The target was the DUF3850 domain-containing protein.

Target sequence: MFHELKILPEHFEPVLAGVKLAELRLNDRNFKVDDTLCLREYENGGYTGRIVYRRVIHVADVGAYLPGYVLLSMED

Starting nanobody, numbered sequentially along the chain: QVQLVESGGGLVQPGGSLRLSCAASGFTISDYNMTWVRQAPGKGPEWIAVIFDDGKTYRTDSTKGRFTISRDNAKNTLYLQMTSLKPEDTALYYCAKDNGSRSARGLAYRGPGTQVTVSS

The two are predicted to dock like this:
């Protein structure tokens, strides 16, 4: 499955650099292992044009801490 | 020495078709994820489609299946086949090379673009 997601610049930079390897998201899309994330940088009400693609390698249910949320581990 | 050069744009009537080309040099396109993006006057950039190094493709739902990304690895060229063109498709279209190396701070390489104008 392929998901377009908005990401703020402060989070985009570490993902691009390979330092931020996870995304915390409301599971409104039923994320699965092997899904592709298209992370589109979004600032001030618009897309900047920067994009990074990541593959989901693990989905952790974090509902005990944040109802409805998952922690997505990702790789290139 | 990475270069991307788009071509195939132009003026077309609504309902028409165009095939855009993105000729790459300085790298092998099949080793990277390659992306088409468009930008209409006064609007932000709009992601259109990607072809991954393994050949899988994905495209935006907003074009309702009218645009298809492909590549010819022997010619080191990326394509966007556009059909059923509408005035709202008028934009500068450009291709981009994924430079998401974790150790690099490189900017994404993109070409100068090719103008598509759909006029009724």
């Amino acid at each position: 499955m392929f998901h377009e997601l908005k990401i703020l610049p402060e989070h985009f930079e570490p993902v691009l650099a390979g330092v931020k390897l996870a995304e915390l998201r409301l599971n409104d899309r039923n994320f699965k292992v092997d899904d592709t994330l298209c992370l589109r940088e979004y600032e001030n009400g618009g897309y900047t044009g920067r994009i990074v693609y990541r593959r989901v390698i693990h989905v952790a249910d974090v509902g005990a801490y944040l109802p409805g949320y998952v922690l997505l581990s990702m790789e290139d | 020495q990475v270069q991307l050069v788009e071509s195939g744009g132009g003026l077309v009537q609504p309902g028409g078709s165009l095939r855009l080309s993105c000729a790459a040099s300085g790298f092998t396109i099949s080793d990277y994820n390659m992306t088409w993006v468009r930008q209409a006057p006064g609007k932000g950039p709009e992601w259109i489609a990607v072809i991954f190094d393994d050949g899988k493709t994905y495209r935006t739902d907003s074009t309702k299946g009218r645009f298809t990304i492909s590549r010819d690895n022997a010619k080191n060229t990326l394509y966007l086949q556009m059909t059923s063109l509408k005035p709202e498709d008028t934009a500068l279209y450009y291709c981009a090379k994924d430079n998401g190396s974790r150790s690099a701070r490189g900017l994404a390489y993109r070409g100068p673009g090719t103008q598509v104008t759909v006029s009724s």

All structures and binding outcomes described here were computed rather than measured.

## Trial 1: CDR2 and CDR3

F52D+D98E+S101Y+G106D gave a far worse predicted binder than the starting design, which remained the parent. The variant could not be placed reliably on the target. In the parent, binder Phe52 packed against target Thr36 and Tyr53. A charged aspartate would probably replace that ring poorly, although the other substitutions may have contributed.

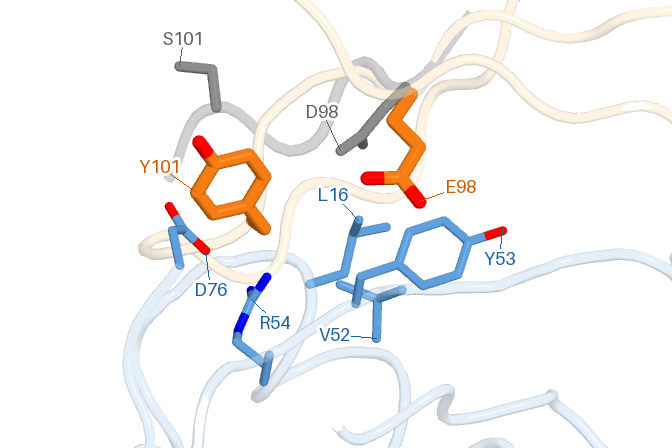
S101Y and D98E on the parent's pose near target Leu16 and Tyr53, with old side chains gray, new ones orange and target residues blue. Each close-up shows one of several predicted models, with close polar atoms joined by dashes; the discussion ignores those that don't recur across predictions.

## Trial 2: All three loops

Following T35I+V50T+G100I+R105S, the nanobody was expected to bind far less tightly, and no credible complex emerged. In the parent, binder Thr35 hydrogen-bonded to target Tyr53, while binder Val50 lay against target Phe2 and Tyr53. Removing the hydroxyl at the polar contact and adding one at the nonpolar contact may have mismatched both.

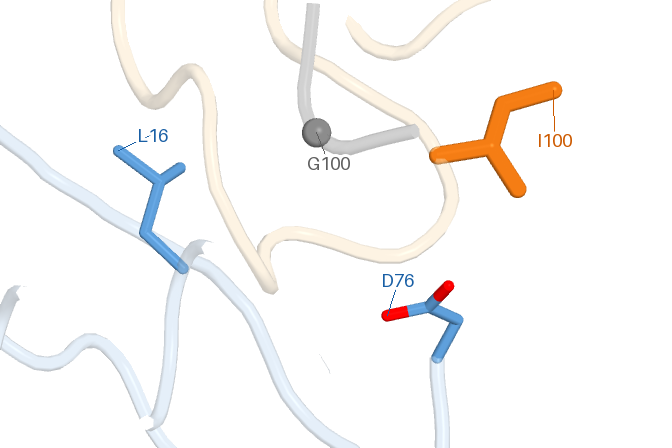
G100I on the parent's pose, with target Leu16 and Asp76.

## Trial 3: Small CDR3 residues

In a word, the prediction for S101G+S103G+A108D was better, and this variant became the parent. Binder Ser101 had only grazed target Leu16, and none of the three new residues made a steady contact. The contacts therefore did not explain the gain.

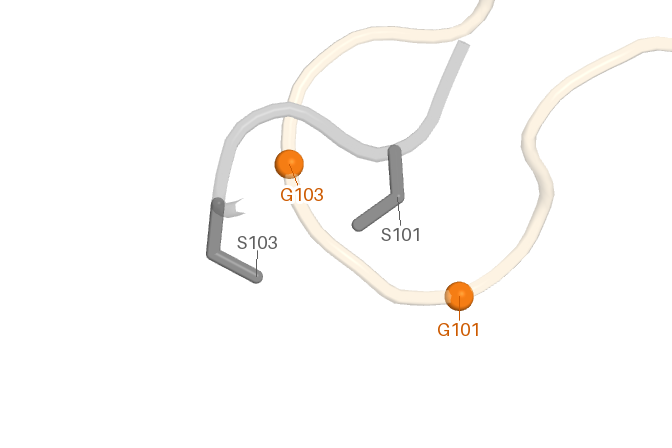
S101G and S103G, with the old binder laid onto the new pose and no target residue near enough to draw.

## Trial 4: Along CDR3

With N99G+G103L+A104S+L107D in place, predicted binding was stronger than for the parent, and all four were carried forward. The pose shifted. Binder Gly99 formed a backbone-to-backbone hydrogen bond with target Ile51, where the asparagine had made no steady contact, and the backbone of binder Gly101 bonded to target Arg50. Binder Ser104 brushed that arginine, Leu103 and Asp107 had no steady partner, and framework Pro45 lost its packing on target Tyr47. Glycine's flexibility may have let the loop approach the target strand, although N99G was not tested alone.

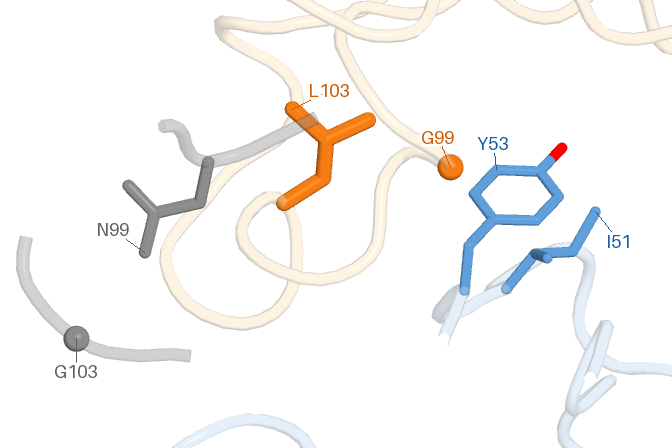
N99G and G103L near target Ile51 and Tyr53, with the old binder laid onto the new pose.

## Trial 5: Smaller side chains

V50A+F52L+L103G produced a far worse predicted binder and was discarded. Binder positions 50 and 52 both lost contact with target Phe2 while keeping target Tyr53. Binder Asn33 gained packing on Tyr53, and binder Pro45 returned to target Tyr47. Less nonpolar cover for target Phe2 may have mattered in this background, but its effect could not be separated from the CDR3 change.

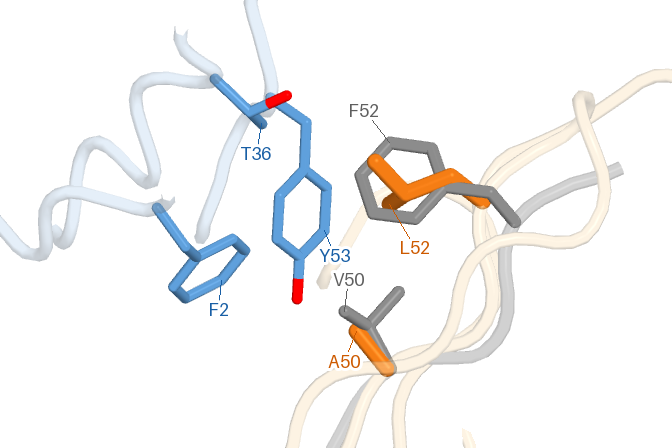
F52L and V50A with target Phe2, Thr36 and Tyr53.

## Trial 6: Two reversions and a proline

After G99N+G101S+S104P, the nanobody was predicted to bind far less tightly than the parent. Its backbone hydrogen bonds to target Ile51 and Arg50 disappeared, none of the new residues held a contact, and binder Trp47 lost its packing on target Cys38. Replacing two glycines and adding a proline plausibly restricted the loop shape that those bonds required.

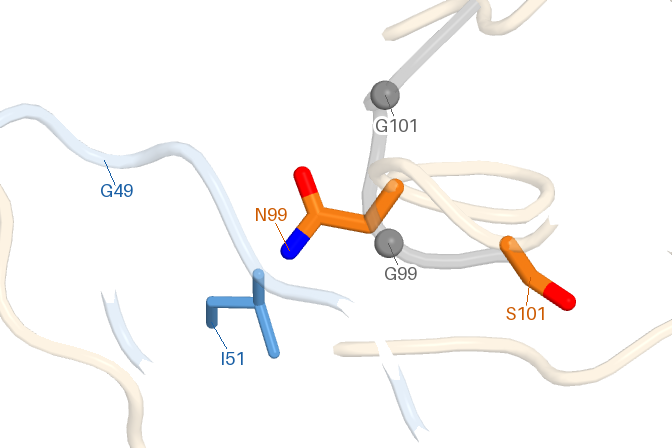
G101S and G99N near target Gly49 and Ile51, with the old binder laid onto the new pose.

## Trial 7: Aromatics in CDR1 and CDR3

The computed verdict on N33I+T35F+R102W+S104W was far worse, with no dependable binding pose. Binder Phe35 lacked the hydroxyl with which threonine could bond to target Tyr53. The two tryptophans replaced binder residues that had only skimmed target Leu16 and Arg50, and their bulk may have been hard to accommodate.

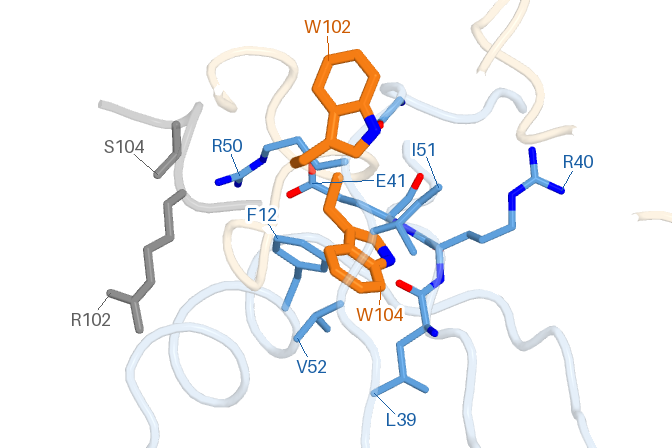
S104W and R102W on the parent's pose, near target Phe12, Arg40 and Arg50.

## Trial 8: Position 58 and central CDR3

With Y58N+G100R+R102K+S104G, modelled binding was far weaker than for the parent, and the complex was unresolved. Binder Tyr58 had packed on target Phe2, an aromatic contact that a small polar asparagine would struggle to reproduce. Binder Arg100 also introduced a long, positive side chain near target Arg50, a possible source of repulsion.

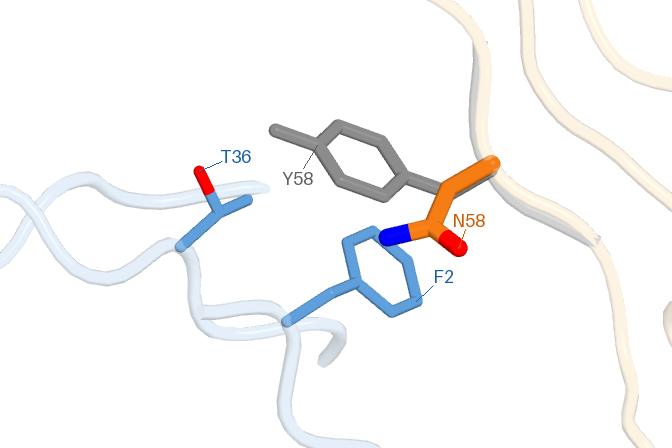
Y58N on the parent's pose, with target Phe2 and Thr36.

## Trial 9: More hydrophobic loops

N33Y+T35L+Y58F+G99F yielded a far worse predicted binder that could not be positioned with confidence. Y58F preserved the ring that had met target Phe2. The likelier liabilities were the loss of binder Thr35's hydrogen bond to target Tyr53 and the added bulk where binder Gly99 had paired with target Ile51.

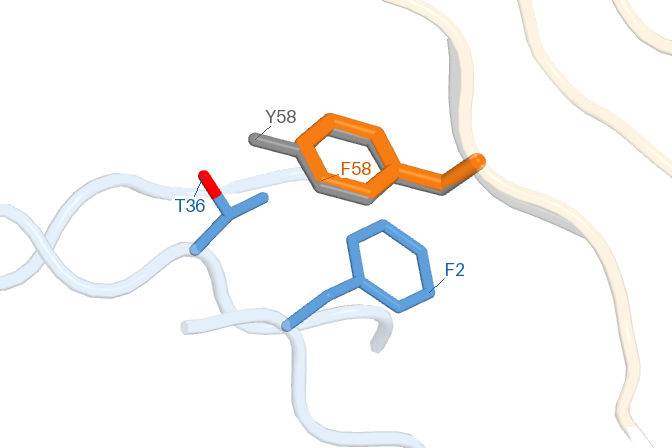
Y58F on the parent's pose, beside target Phe2 and Thr36.

## Trial 10: Three reversions

Following G99N+G101S+S104A, the nanobody was expected to bind less tightly, and the parent was kept. The backbone bonds to target Ile51 and Arg50 were again lost. However, binder Ser101 now packed on and hydrogen-bonded to target Asp76, the binder Gly100 backbone bonded to target Arg54, and binder Pro45 regained target Tyr47. This variant differed from that of trial 6 only at position 104, so alanine was tolerated better than proline here, perhaps because it left the loop free to find other partners.

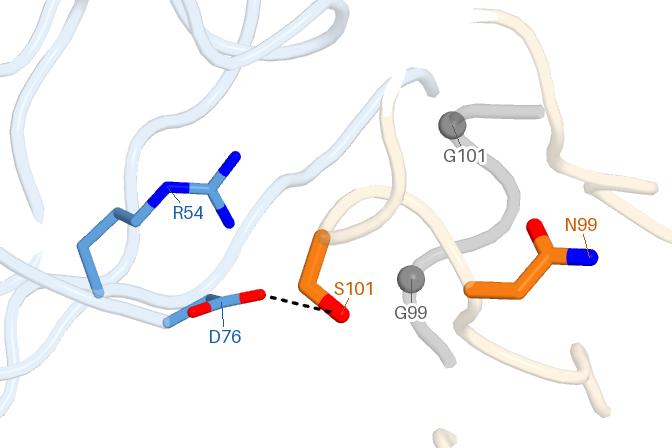
G101S and G99N near target Arg54 and Asp76, with the old binder laid onto the new pose.

## Trial 11: Aromatics and an aspartate

In brief, Y58W+G99D+G101Y+D107F was predicted to be far worse, and it gave no trustworthy structure of the complex. Both binder glycines that had bonded to target Ile51 and Arg50 acquired side chains, which may have obstructed the loop's approach. The larger binder Trp58 could also have fitted poorly against target Phe2.

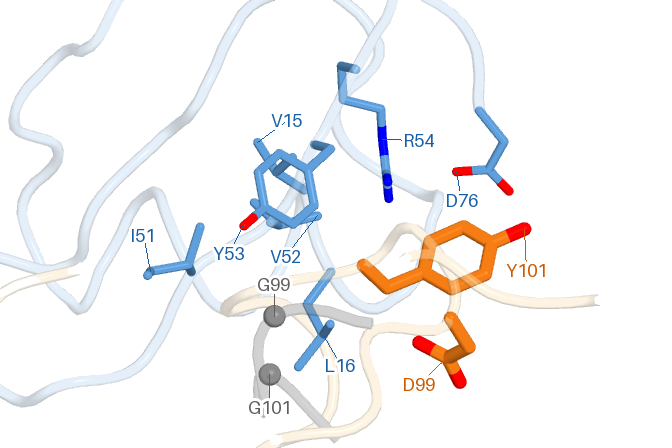
G101Y and G99D on the parent's pose, near target Leu16, Ile51 and Arg54.

## Trial 12: Leucine and polar side chains

With Y58L+G99N+G101H+S104T in place, computed binding was far weaker than for the parent. No reliable pose was obtained, so the new contacts were unknown. The same two binder glycines were replaced, and binder Leu58 offered target Phe2 no aromatic face. Either change could have contributed.

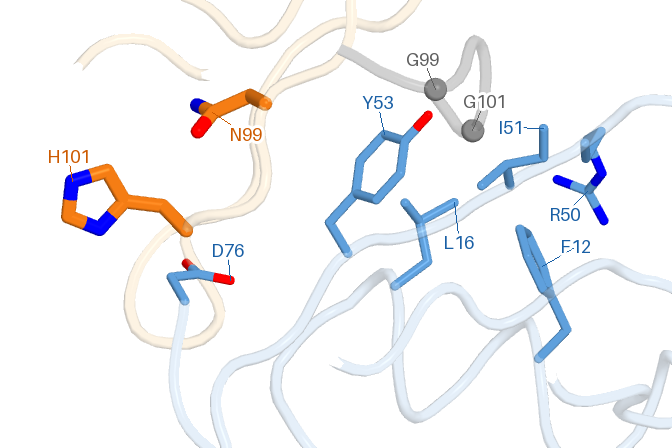
G101H and G99N on the parent's pose, near target Leu16, Arg50 and Ile51.

## Trial 13: Larger side chains

T35L+V50L+F52Y+G99I made a far worse predicted binder, without a convincing placement on the target. Binder Thr35, Val50 and Phe52 had all contacted target Tyr53, so enlarging them together may have crowded that ring while removing a hydrogen bond. Branched Ile99 may also have disfavored the binder's backbone pairing with target Ile51.

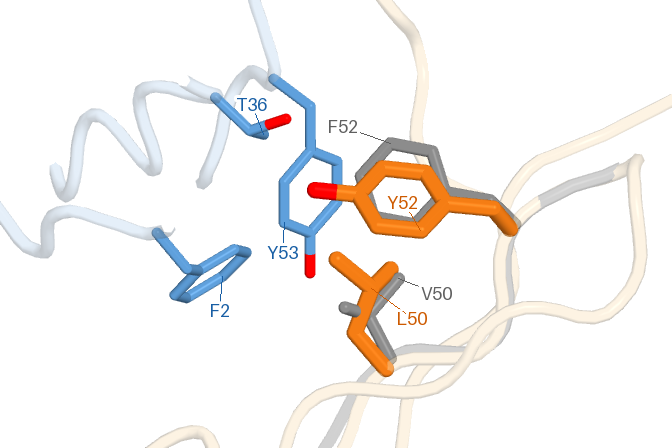
F52Y and V50L on the parent's pose, with target Phe2, Thr36 and Tyr53.

## Trial 14: CDR2 size and loop charge

Following V50A+F52L+D53N+D107K, the nanobody was predicted to bind more tightly, and it became the parent. In a shifted pose, binder Ala50 and Leu52 gave up target Phe2, and Leu52 also left target Thr36. Both still packed on target Tyr53, now joined by binder Asn33. Binder Asp98 gained packing on target Val52, and binder Pro45 on target Tyr47. The backbone bonds of binder Gly99 and Gly101 were lost, as was the contact of binder Trp47 with target Cys38.

V50A+F52L had fared badly in trial 5, so the difference lay in D53N, D107K or the retention of binder Leu103. Binder Asn53 had no steady contact and Lys107 only grazed target Leu16, suggesting an indirect effect of charge or loop shape.

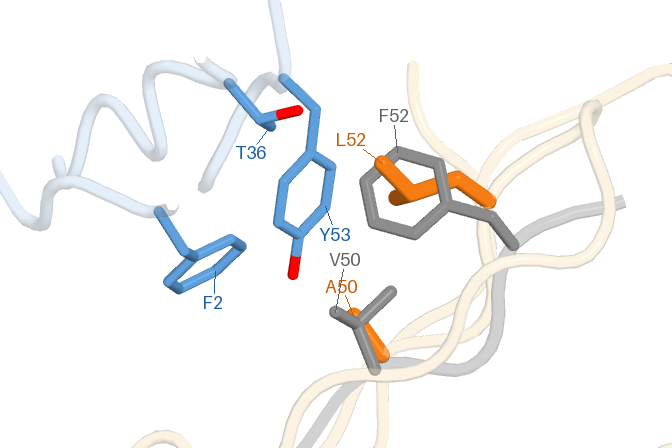
F52L and V50A beside target Phe2, Thr36 and Tyr53.

## Trial 15: Two arginines and a glycine

The prediction for Y58R+D98G+G99R was, in short, far worse, with no settled pose. In the parent, binder Asp98 packed on target Val52, hydrogen-bonded to the target Tyr53 backbone and formed a salt bridge with target Arg54. Removing that carboxylate and adding an arginine next to it probably suited this basic site poorly. The binder also lost the tyrosine that had rested on target Phe2.

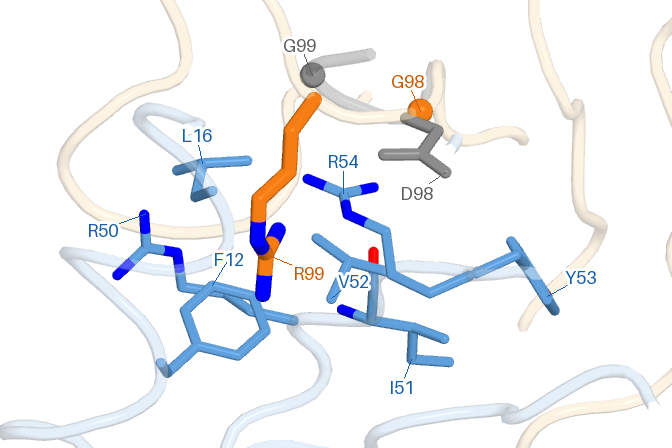
G99R and D98G on the parent's pose, near target Val52, Tyr53 and Arg54.

## Trial 16: Positions 33, 52, 100 and 105

With N33H+L52S+G100Q+R105L, expected binding was far weaker than for the parent, and the variant's placement was uncertain. Binder Asn33 and Leu52 had both packed against target Tyr53. Serine would supply little of leucine's nonpolar surface, and histidine might not fit the space asparagine had occupied.

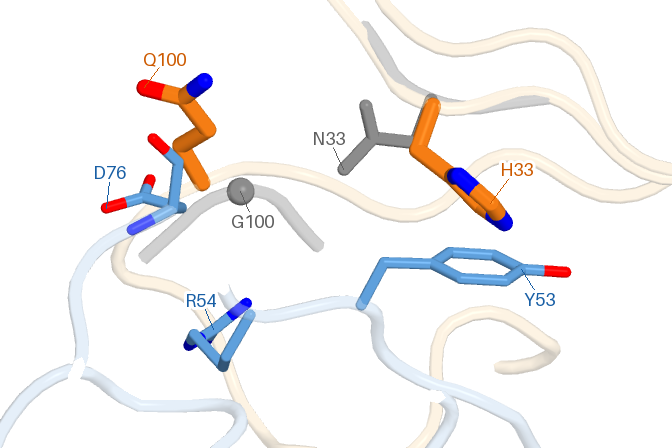
N33H and G100Q on the parent's pose, with target Tyr53, Arg54 and Asp76.

## Trial 17: Nonpolar substitutions

N33I+Y58V+D98M+G106M gave a far worse predicted binder, for which no reliable complex was found. Binder Met98 might still have packed on target Val52, but it could not reproduce aspartate's salt bridge with target Arg54. Simultaneous changes to the binder residues contacting target Tyr53 and Phe2 prevented assigning the loss to one position.

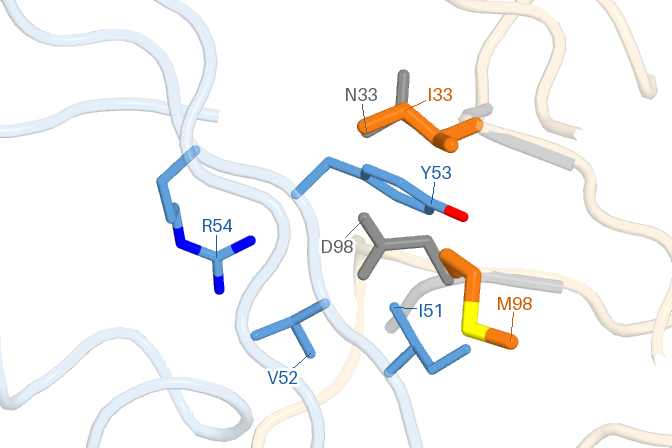
D98M and N33I on the parent's pose, with target Ile51, Val52, Tyr53 and Arg54.

## Trial 18: One substitution per loop

After N33S+Y58L+G101Y, the nanobody was predicted to bind far less tightly and lacked a well-defined pose, so the parent was retained. Binder Gly101 had lightly touched target Leu16, Ala17, Gly18, Arg54 and Asp76, where there may have been too little room for tyrosine. The other substitutions shortened binder side chains that had packed on target Tyr53 and Phe2.

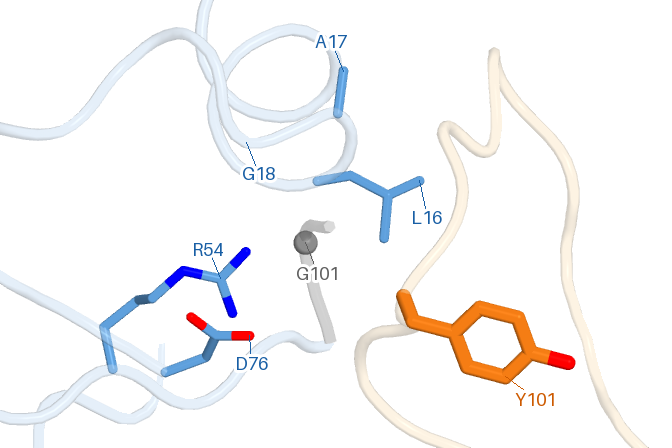
G101Y on the parent's pose, among target Leu16, Ala17, Gly18, Arg54 and Asp76.

## The resulting design

The best design was that of trial 14, which also carried the gains of trials 3 and 4. It differed from the start by V50A+F52L+D53N+N99G+S101G+S103L+A104S+L107K+A108D and was predicted to bind far better, with moderate confidence in its interface.

Final sequence: QVQLVESGGGLVQPGGSLRLSCAASGFTISDYNMTWVRQAPGKGPEWIAAILNDGKTYRTDSTKGRFTISRDNAKNTLYLQMTSLKPEDTALYYCAKDGGGRLSRGKDYRGPGTQVTVSS

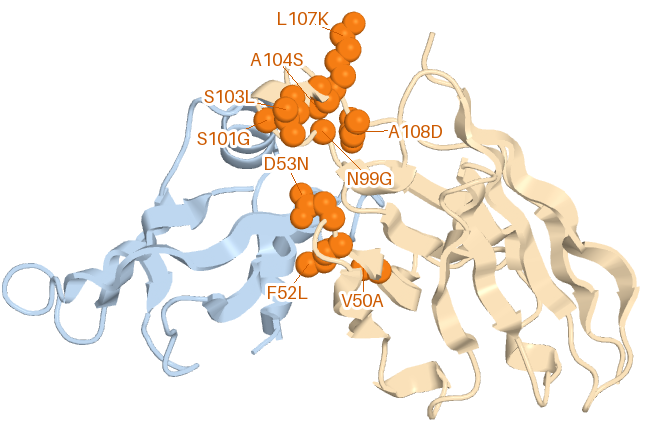
The final complex, with the target pale blue, the binder pale orange and side chains that differ from the start as orange spheres.

The predictions favored a binder that surrounded target Tyr53, with hydrogen bonds from binder Thr35 and Trp47 and compact packing from Asn33, Ala50 and Leu52, although the smaller pair at 50 and 52 succeeded in only one of two backgrounds. Aromatic binder Trp47 and Tyr58 covered target Phe2. Trp47 also packed on target Glu4, Arg40 and Ile51, while binder Pro45 lay against the target loop from Tyr47 to Gly49. Neither framework residue was varied.

In CDR3, the favored design had acidic side chains at 98 and 108, paired with target Arg54 and Arg50 respectively, and glycines at 99 and 101. The predictions disfavored variants with a hydrophobic residue at binder position 35, a replacement for Tyr58 or Asp98, or added bulk at 99 to 101. Because substitutions were made in groups, these single-position preferences remained inferences.